User: The target is an LpdD-like chaperone-like domain-containing protein from Actinomycetota: MHHRLVVAGEGRFAVTLEATSTDGQGISCFLYGGTLPHVGGCALAAPGPKLHGRQLSRADLWTMTVPGHKDAEAAKTVARRLAIVTGQPACVSCGIHVDDATPEELERLGHSIDAAVDGLLEELGLDGTGQEPASNKGSDEASAPGEAAHHAAGEAVFDGR

The starting binder is a nanobody: QWQLVESGGGLVQAGGSLRLSCTASGFTFSERHMGWYRQTAGNEREWVALIETDGTTKYADSVKGRFTISRDNAKNTVYLQMNSLKPEDTAVYYCTASRRLSKYLYVIYWGQGTPVTVSS

Here is the predicted structure of the unmutated complex.
């Protein structure tokens, strides 16, 4: 099994996607952001059949919601995308806490989530070749990447619910 | 397909020393920041040490002066020398490799962990 942690987004809009992959037998993820990790919802996506080696663009979905939380929609979106693109079952739990989030803030969080999924899918596509994308050596002086994820999350108030 | 394989964990008495090793394959080792995390039962994973591609080292306050991280790019190996071990250092130690995909996008690869037990 392979464990990855993908951190995407700037400052208080940073999200972390923790992923465990089983080499083709499924992906288990926890998606979180804001000030307090939690579970607000989860989803399981089962990929459609392959036809002539090509993954069909649909998945069966099961979603569970913790009452008072809206994280299940993010979990569903991510699980579906992972299952369709990878051809593997994907289970995603989500806990992103942003109090009184405006529509603009929700959109920015959505972009961070999309970037995290993009990063995970890129890393999964390196399967078997040993080829790596060129790293973007940045000016960022962040310490340990996991520490940055835990400390870079901005102050968040409960999502006005 | 990438791999991170930790070794050197075990049982040691308080005040003792242990050296952890992590051998990497399936990616360009010299272009990755390498590090160690640890996890005790019932707690979050805690960052321990980082060695950057340029050799710069950073440590958690709890291990400064006792632990030393180093890397050997020719052997694709990162080391954690742990001295003056205490019972609170008891944990599963995870090797990590990290890279930046873009300005605001970062990926951490995790090993399977090696258990370390420090007896009093």
């Amino acid at each position: 099994m392979h464990h990855r942690l993908v951190v995407a987004g700037e400052g208080r809009f940073a999200v972390t996607l923790e992923a465990t992959s089983t080499d083709g037998q499924g992906i288990s993820c926890f998606l979180y952001g804001g000030t307090l990790p939690h579970v607000g919802g989860c989803a399981l996506a089962a990929p459609g059949p392959k036809l002539h080696g090509r993954q069909l663009s649909r998945a069966d979905l099961w979603t569970m919601t913790v009452p008072g939380h809206k994280d299940a929609e993010a979990a569903k979106t991510v699980a579906r995308r992972l299952a369709i693109v990878t051809g593997q079952p994907a289970c995603v739990s989500c806990g992103i806490h942003v109090d009184d989030a405006t529509p603009e803030e929700l959109e920015r969080l959505g972009h961070s989530i999309d970037a995290a999924v993009d990063g995970l899918l890129e890393e999964l596509g390196l399967d078997g070749t040993g080829q790596e994308p060129a790293s973007n050596k940045g000016s960022d002086e962040a310490s340990a990447p996991g520490e940055a994820a835990h400390h870079a999350a901005g102050e968040a108030v409960f999502d006005g619910r | 397909q990438w791999q991170l394989v930790e070794s050197g964990g075990g049982l040691v008495q308080a005040g003792g020393s242990l050296r952890l090793s992590c051998t990497a394959s399936g990616f360009t080792f010299s272009e990755r920041h390498m590090g160690w995390y640890r996890q005790t039962a019932g707690n979050e994973r805690e960052w321990v040490a980082l060695i950057e591609t340029d050799g710069t080292t950073k440590y958690a306050d709890s291990v400064k002066g006792r632990f030393t991280i180093s890397r050997d790019n020719a052997k694709n190996t990162v080391y954690l020398q742990m001295n003056s071990l205490k019972p609170e250092d008891t944990a599963v130690y995870y090797c990590t490799a990290s890279r930046r995909l873009s300005k605001y996008l970062y990926v951490i690869y995790w090993g399977q962990g090696t258990p370390v037990t420090v007896s009093s």

Where do they meet?

Advisor: Every structure and binding outcome here is computed, not measured. Numbering is sequential along each chain, with no antibody scheme. The binder's CDR3 loop runs beside a target strand, with binder Tyr104, Tyr106, Ile108 and framework Trp110 making backbone hydrogen bonds to target Gly9, Val7, Leu5 and His3. CDR3 also touches the target helix bearing Gly119 and Glu123, and the acidic tail beyond it.

User: Binder Ile108 rests against target Leu5 as well as pairing with its backbone. Is the isoleucine 108 to serine mutant a stronger binder?

Advisor: No, it's predicted to be much weaker, and no reliable binding mode emerges. Losing hydrophobic contact with Leu5 may loosen the strand pairing in this sequence.

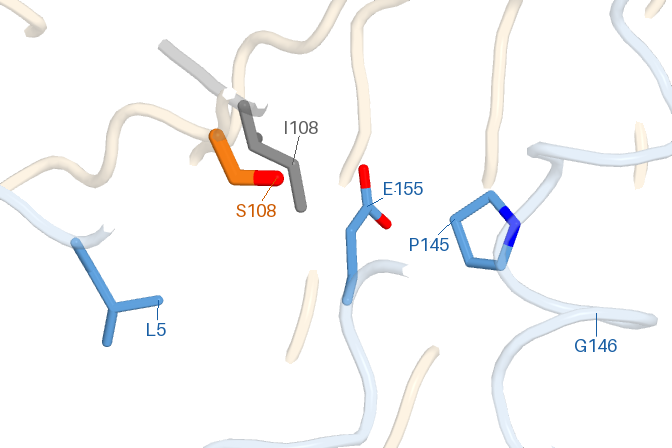
Isoleucine 108 to serine near target Leu5, with the old side chain gray, the new one orange and target residues blue. Throughout, dashed lines are the polar contacts of just the one model drawn; some don't hold up in repeat predictions, and the text doesn't count them.

User: Binder Ser102 has no stable partner, Tyr104 lies against target Gly9 and Glu10, and Leu105 against target Ala8. Which way does binding move with serine 102 to threonine, tyrosine 104 to arginine and leucine 105 to isoleucine?

Advisor: Downward: predicted binding deteriorates. The binder's placement is uncertain. Packing along the strand may suffer, but no one mutation can be blamed.

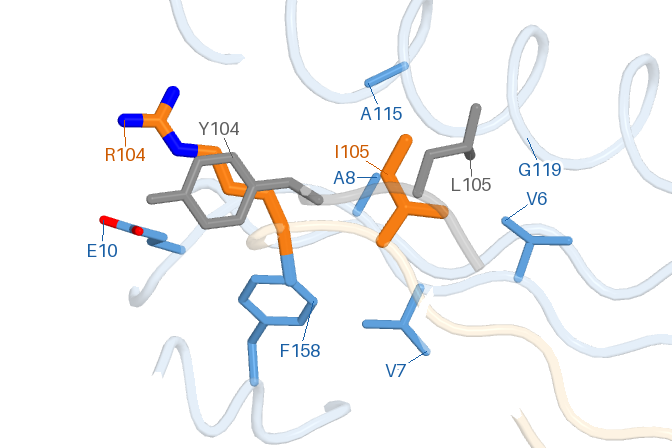
Tyrosine 104 to arginine and leucine 105 to isoleucine, near target Ala8 and Glu10.

User: In CDR1, Phe27 only grazes target Glu132. Does phenylalanine 27 to tyrosine make this a better binder?

Advisor: Yes, a far better one in the prediction, and it becomes the parent. Tyr27 merely brushes target Glu123, but the binder shifts. Its Leu101 gains contact with target Glu122, its Tyr109 hydrogen-bonds to target His2, and its Gln1 bonds to target Arg4 instead of Asp23. Binder Trp2 loses its packing against His2 and Arg4. The gain probably reflects this repositioning more than any direct contact by the hydroxyl.

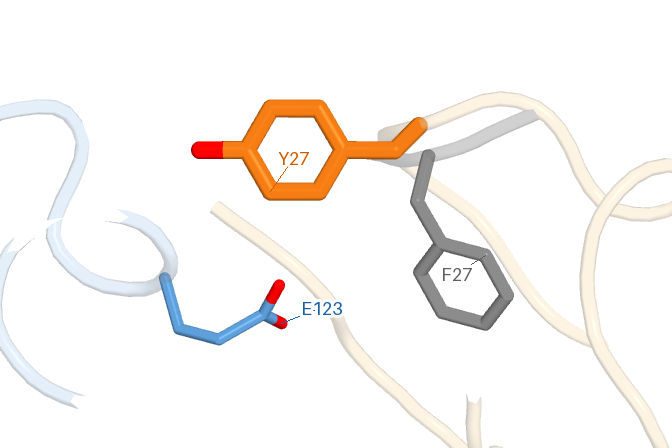
Phenylalanine 27 to tyrosine near target Glu123, with the old binder overlaid on the new pose.

User: Binder Arg99 now forms salt bridges with target Glu122 and Glu123, Ser102 skims target Glu141, and Tyr106 pairs with target Val7. Does combining arginine 99 to lysine, serine 102 to glycine and tyrosine 106 to arginine favour binding or disfavour it?

Advisor: It strongly disfavours predicted binding, leaving no dependable structure. Weaker salt bridges, a floppier loop or the lost ring could each contribute.

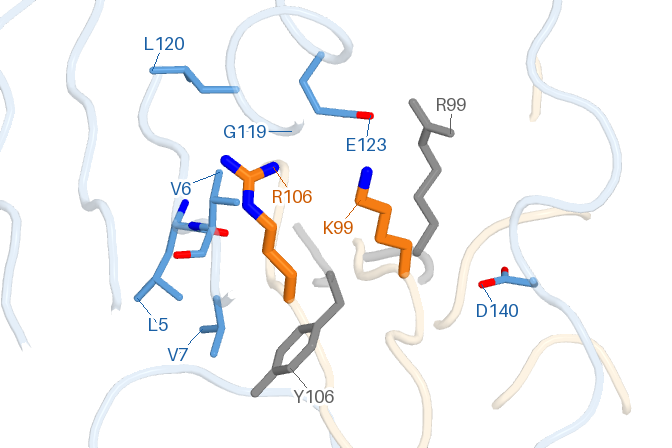
Tyrosine 106 to arginine and arginine 99 to lysine, overlaid on the parent's pose near target Val7 and Glu123.

User: Binder Arg100 lightly touches target Ser139 through Glu141, and Tyr109 contacts target His2 and Arg4. What's the verdict on arginine 100 to lysine and tyrosine 109 to histidine, plus tyrosine 106 to valine opposite target Val7?

Advisor: Unfavourable, with weaker binding expected. The binder sits differently: Val106 meets target Ala8 and Ala115, His109 hydrogen-bonds to target Glu123, and Lys100 finds no lasting partner. Losing the backbone bond to Val7 may be part of the cost.

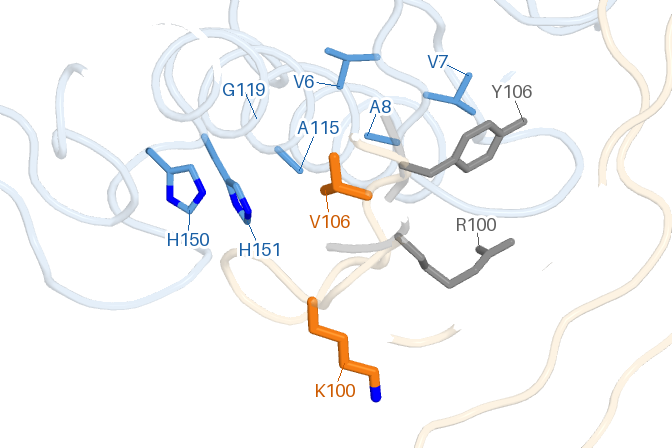
Tyrosine 106 to valine and arginine 100 to lysine, with target Val7, Ala8 and Ala115.

User: Binder Arg32 forms a salt bridge with target Glu123, and Val107, next to the strand-pairing Tyr106, nestles among target Val6, Gly119 and Glu123. With arginine 32 to asparagine, tyrosine 106 to phenylalanine and valine 107 to tyrosine, does the mutant bind less well than the parent?

Advisor: Yes, far less well by prediction, and it can't be placed confidently. Tyrosine may crowd the space between strand and helix, while asparagine gives up a charge pair.

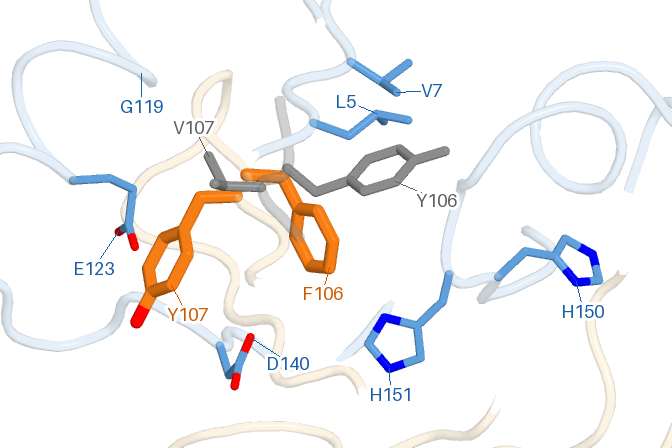
Tyrosine 106 to phenylalanine and valine 107 to tyrosine, overlaid on the parent's pose near target Val7, Gly119 and Glu123.

User: The parent's Tyr104 lies against target Gly9 and Glu10 and hydrogen-bonds to both. Is the lone tyrosine 104 to arginine mutant a stronger binder?

Advisor: No, it's modelled as much weaker, with no settled pose. A positive charge near Glu10 apparently cannot replace a flat ring over exposed glycine backbone.

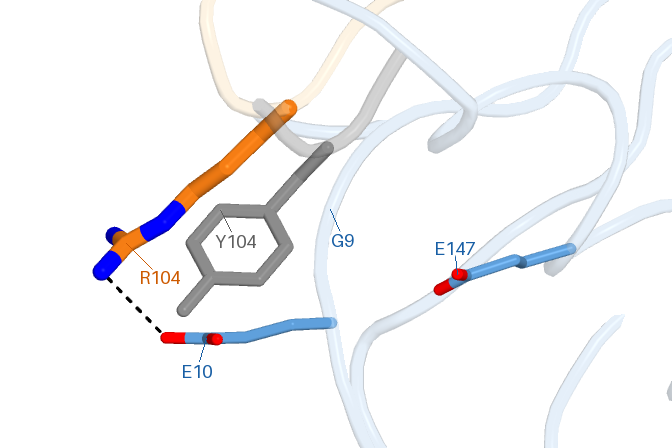
Tyrosine 104 to arginine beside target Gly9, Glu10 and Glu147.

User: Binder Leu101 leans on target Gly119 and Glu122, while Arg100 grazes the tail and Tyr106 pairs with the strand. Which direction does binding take with arginine 100 to phenylalanine, leucine 101 to tyrosine and tyrosine 106 to tryptophan?

Advisor: Sharply downward, as computed. The rings all find target partners: Phe100 meets Ala142, Tyr101 reaches Glu122, Glu123 and Pro133, and Trp106 holds Val7. But the binder shifts, its Arg99 loses its salt bridges and its Gln1 releases target Arg4. Those losses plausibly outweigh the added packing.

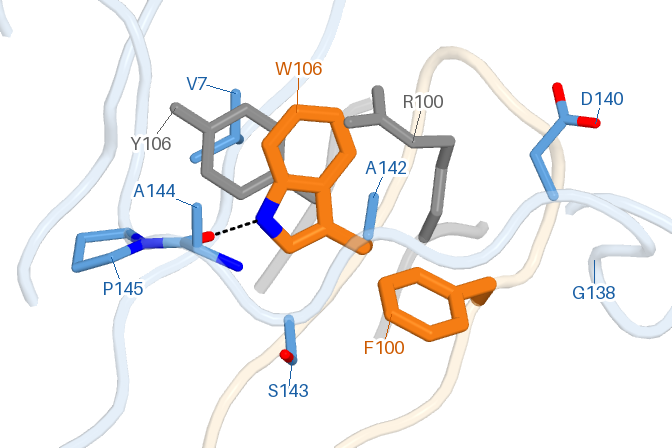
Tyrosine 106 to tryptophan and arginine 100 to phenylalanine, near target Val7 and Ala142.

User: Binder Tyr106 holds target Val7 through its backbone. Does tyrosine 106 to threonine alone make a better binder?

Advisor: No, a worse one is predicted. The backbone bond survives while the pose shifts, so the contacts don't explain the loss.

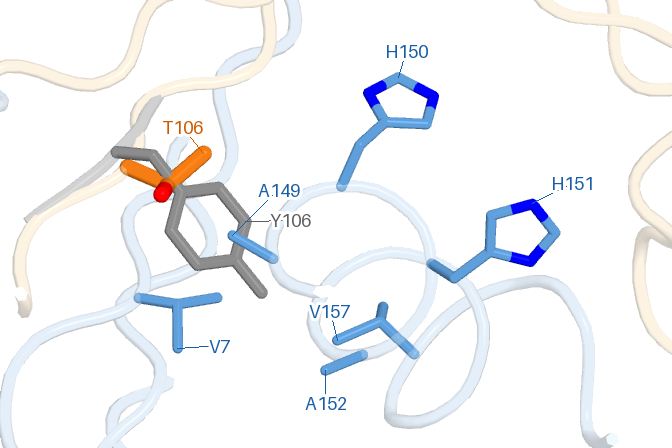
Tyrosine 106 to threonine, with target Val7, His150 and His151.

User: Binder Lys103 just reaches target Glu141, while Arg99 bridges to the helix and Tyr106 pairs with the strand. Do arginine 99 to lysine, lysine 103 to glutamate and tyrosine 106 to arginine favour binding or disfavour it?

Advisor: They heavily disfavour it in the model. In a shifted pose, Lys99 keeps target Glu122 but loses Glu123, Arg106 leaves target Val7 for Glu147, and Glu103 has no regular contact. Both the strand and helix anchors seem weakened.

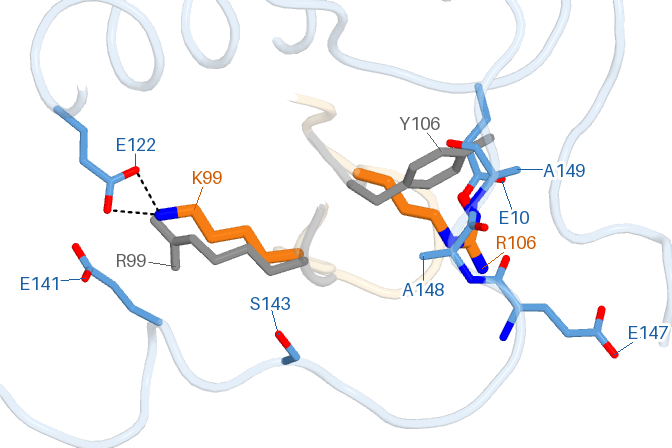
Tyrosine 106 to arginine and arginine 99 to lysine near target Glu122 and Glu147, with the old binder overlaid on the new pose.

User: Binder Leu105 fits against target Ala8 and Gly119. What's the verdict on leucine 105 to phenylalanine?

Advisor: Very unfavourable, with much weaker predicted binding and no trustworthy pose. The rigid ring may be too bulky between strand and helix.

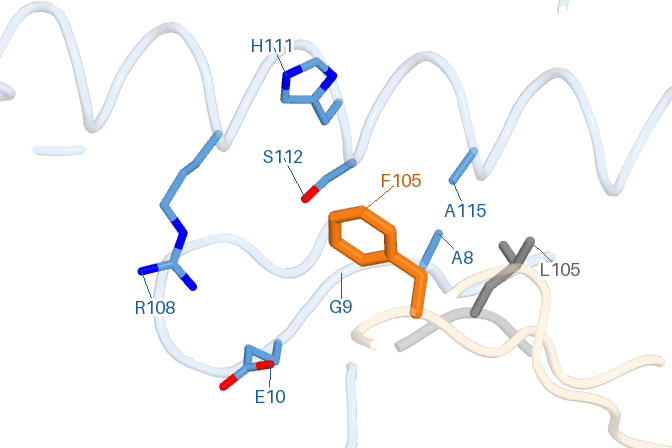
Leucine 105 to phenylalanine near target Ala8 and Ala115.

User: Binder Ser102 skims target Glu141, while Tyr106 and Ile108 pair with target Val7 and Leu5. With serine 102 to glycine, tyrosine 106 to leucine and isoleucine 108 to glutamate, does the mutant bind less well than the parent?

Advisor: Yes, it's expected to bind far less well, and its position is unresolved. A negative charge beside Leu5 and the acidic tail is one possible cause, though it isn't isolated.

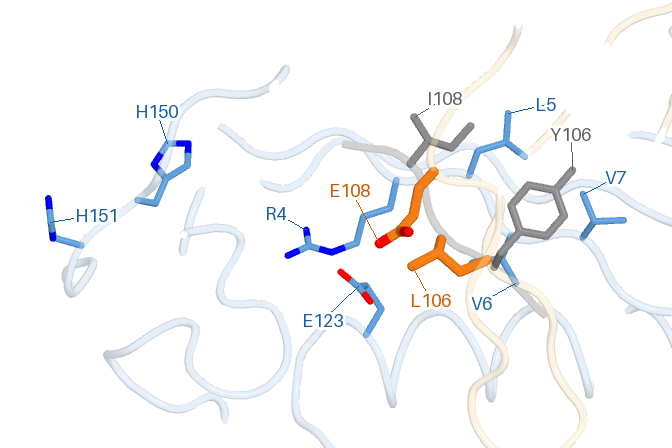
Tyrosine 106 to leucine and isoleucine 108 to glutamate, near target Leu5 and Val7.

User: Binder Tyr27 and Lys103 make glancing contact with target Glu123 and Glu141 respectively, and Ile108 rests on target Leu5. Is the mutant with tyrosine 27 to phenylalanine, lysine 103 to proline and isoleucine 108 to serine a stronger binder?

Advisor: Yes, it's predicted to be stronger, and it becomes the parent. Neither Phe27 nor Pro103 holds the target steadily, and Ser108 keeps just the backbone bond to Leu5. As the binder shifts, its framework Arg45 gains a salt bridge with target Glu18, while its Gln1 and Leu101 let go of target Arg4 and Gly119.

Only Pro103 separates this sequence from the earlier, much poorer serine 108 mutant, so proline makes the difference in that background. It may stiffen CDR3 in a shape suited to strand pairing.

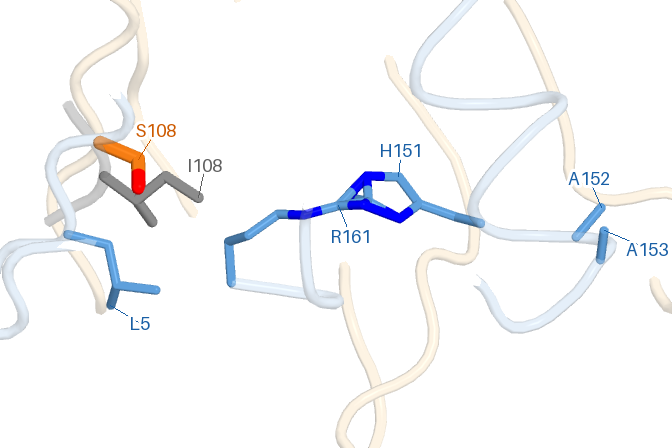
Isoleucine 108 to serine, with target Leu5, His151 and Arg161.

User: Binder Ser108 now pairs with target Leu5 by backbone alone. Which way does serine 108 to lysine move binding?

Advisor: Steeply downward in the prediction, with no convincing complex. A long, charged side chain probably fits poorly beside the leucine.

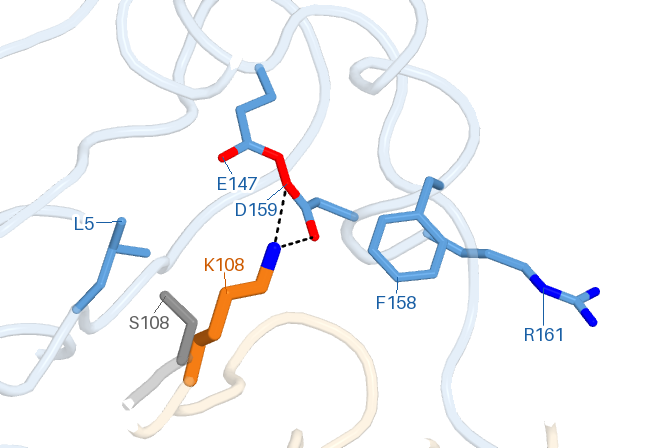
Serine 108 to lysine near target Leu5, Phe158 and Arg161.

User: Binder Glu31 has no consistent partner, Glu52 in CDR2 hydrogen-bonds to the backbone of target Ser143, and Tyr104 covers target Gly9 and Glu10. Do glutamate 31 to aspartate, glutamate 52 to aspartate and tyrosine 104 to serine make a better binder?

Advisor: No, a far worse one as modelled, without a well-defined pose. Losing the ring at 104 is a likely contributor, given the arginine result there, though the shorter Asp52 could also matter.

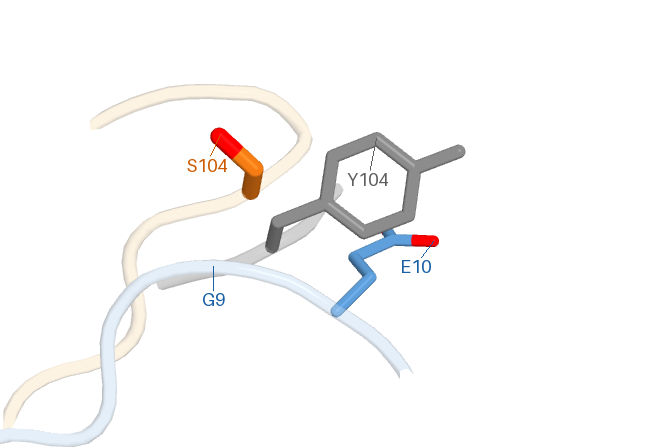
Tyrosine 104 to serine beside target Gly9 and Glu10.

User: In this parent, Tyr106 touches target Phe158 as well as pairing with Val7. Does tyrosine 106 to valine, together with glutamate 31 to valine and glutamate 52 to aspartate, favour binding or disfavour it?

Advisor: It greatly disfavours computed binding. The binder docks differently, with Val106 against target Ala115 and neither Val31 nor Asp52 steadily engaged. As with the earlier valine, position 106 loses its bond to Val7, which suggests disrupted strand pairing.

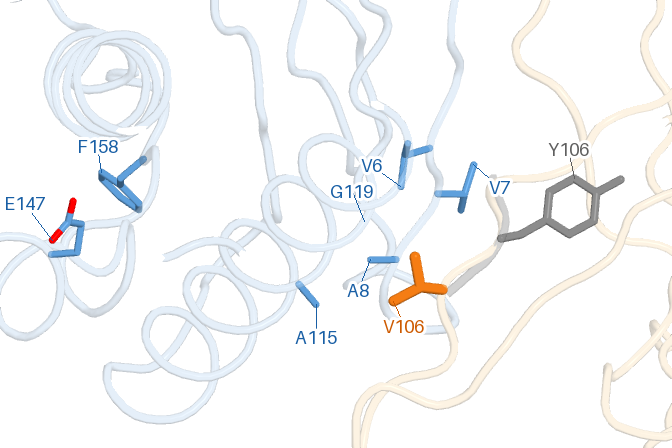
Tyrosine 106 to valine, with target Val7, Ala115 and Phe158.

User: Which design comes out best overall?

Advisor: The current parent, whose sequence is: QWQLVESGGGLVQAGGSLRLSCTASGFTFSERHMGWYRQTAGNEREWVALIETDGTTKYADSVKGRFTISRDNAKNTVYLQMNSLKPEDTAVYYCTASRRLSPYLYVSYWGQGTPVTVSS

It differs from the start by lysine 103 to proline and isoleucine 108 to serine, with position 27 back to phenylalanine. It is predicted to bind far better than the start, through a confidently modelled interface.

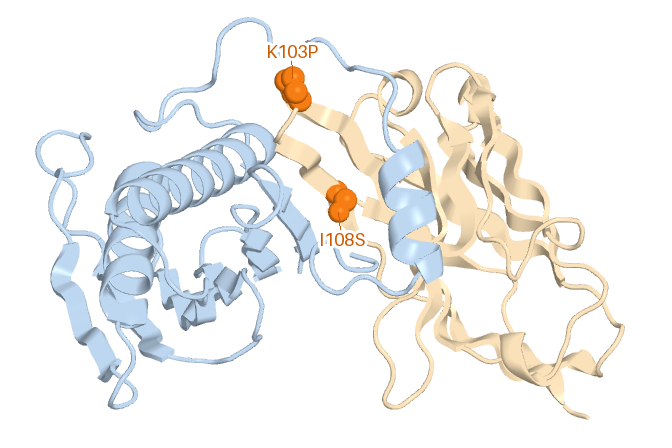
The final complex, with the target pale blue, the binder pale orange, and binder Pro103 and Ser108 as orange spheres.

User: What does this target want from a binder?

Advisor: The predictions favour a CDR3 that extends the target's sheet, with binder positions 104, 106, 108 and 110 bonded to the backbone of Gly9, Val7, Leu5 and His3. They prefer tyrosine at 104 and 106, and aliphatic Leu105 and Val107 between strand and helix. Position 108 suits isoleucine, or serine when proline occupies 103. Around this core, binder arginines meet target glutamates: Arg32 and Arg99 at Glu123, Arg99 also at Glu122, Arg45 at Glu18 and Arg100 at Glu147.

Single mutations argue against arginine at 104, phenylalanine at 105, threonine at 106 and lysine at 108. Every mutant replacing Tyr106 is predicted to be worse, though most carry other changes. More tentatively, the combined mutants argue against bulk at 107 and against extra aromatic packing that costs Arg99 its salt bridges.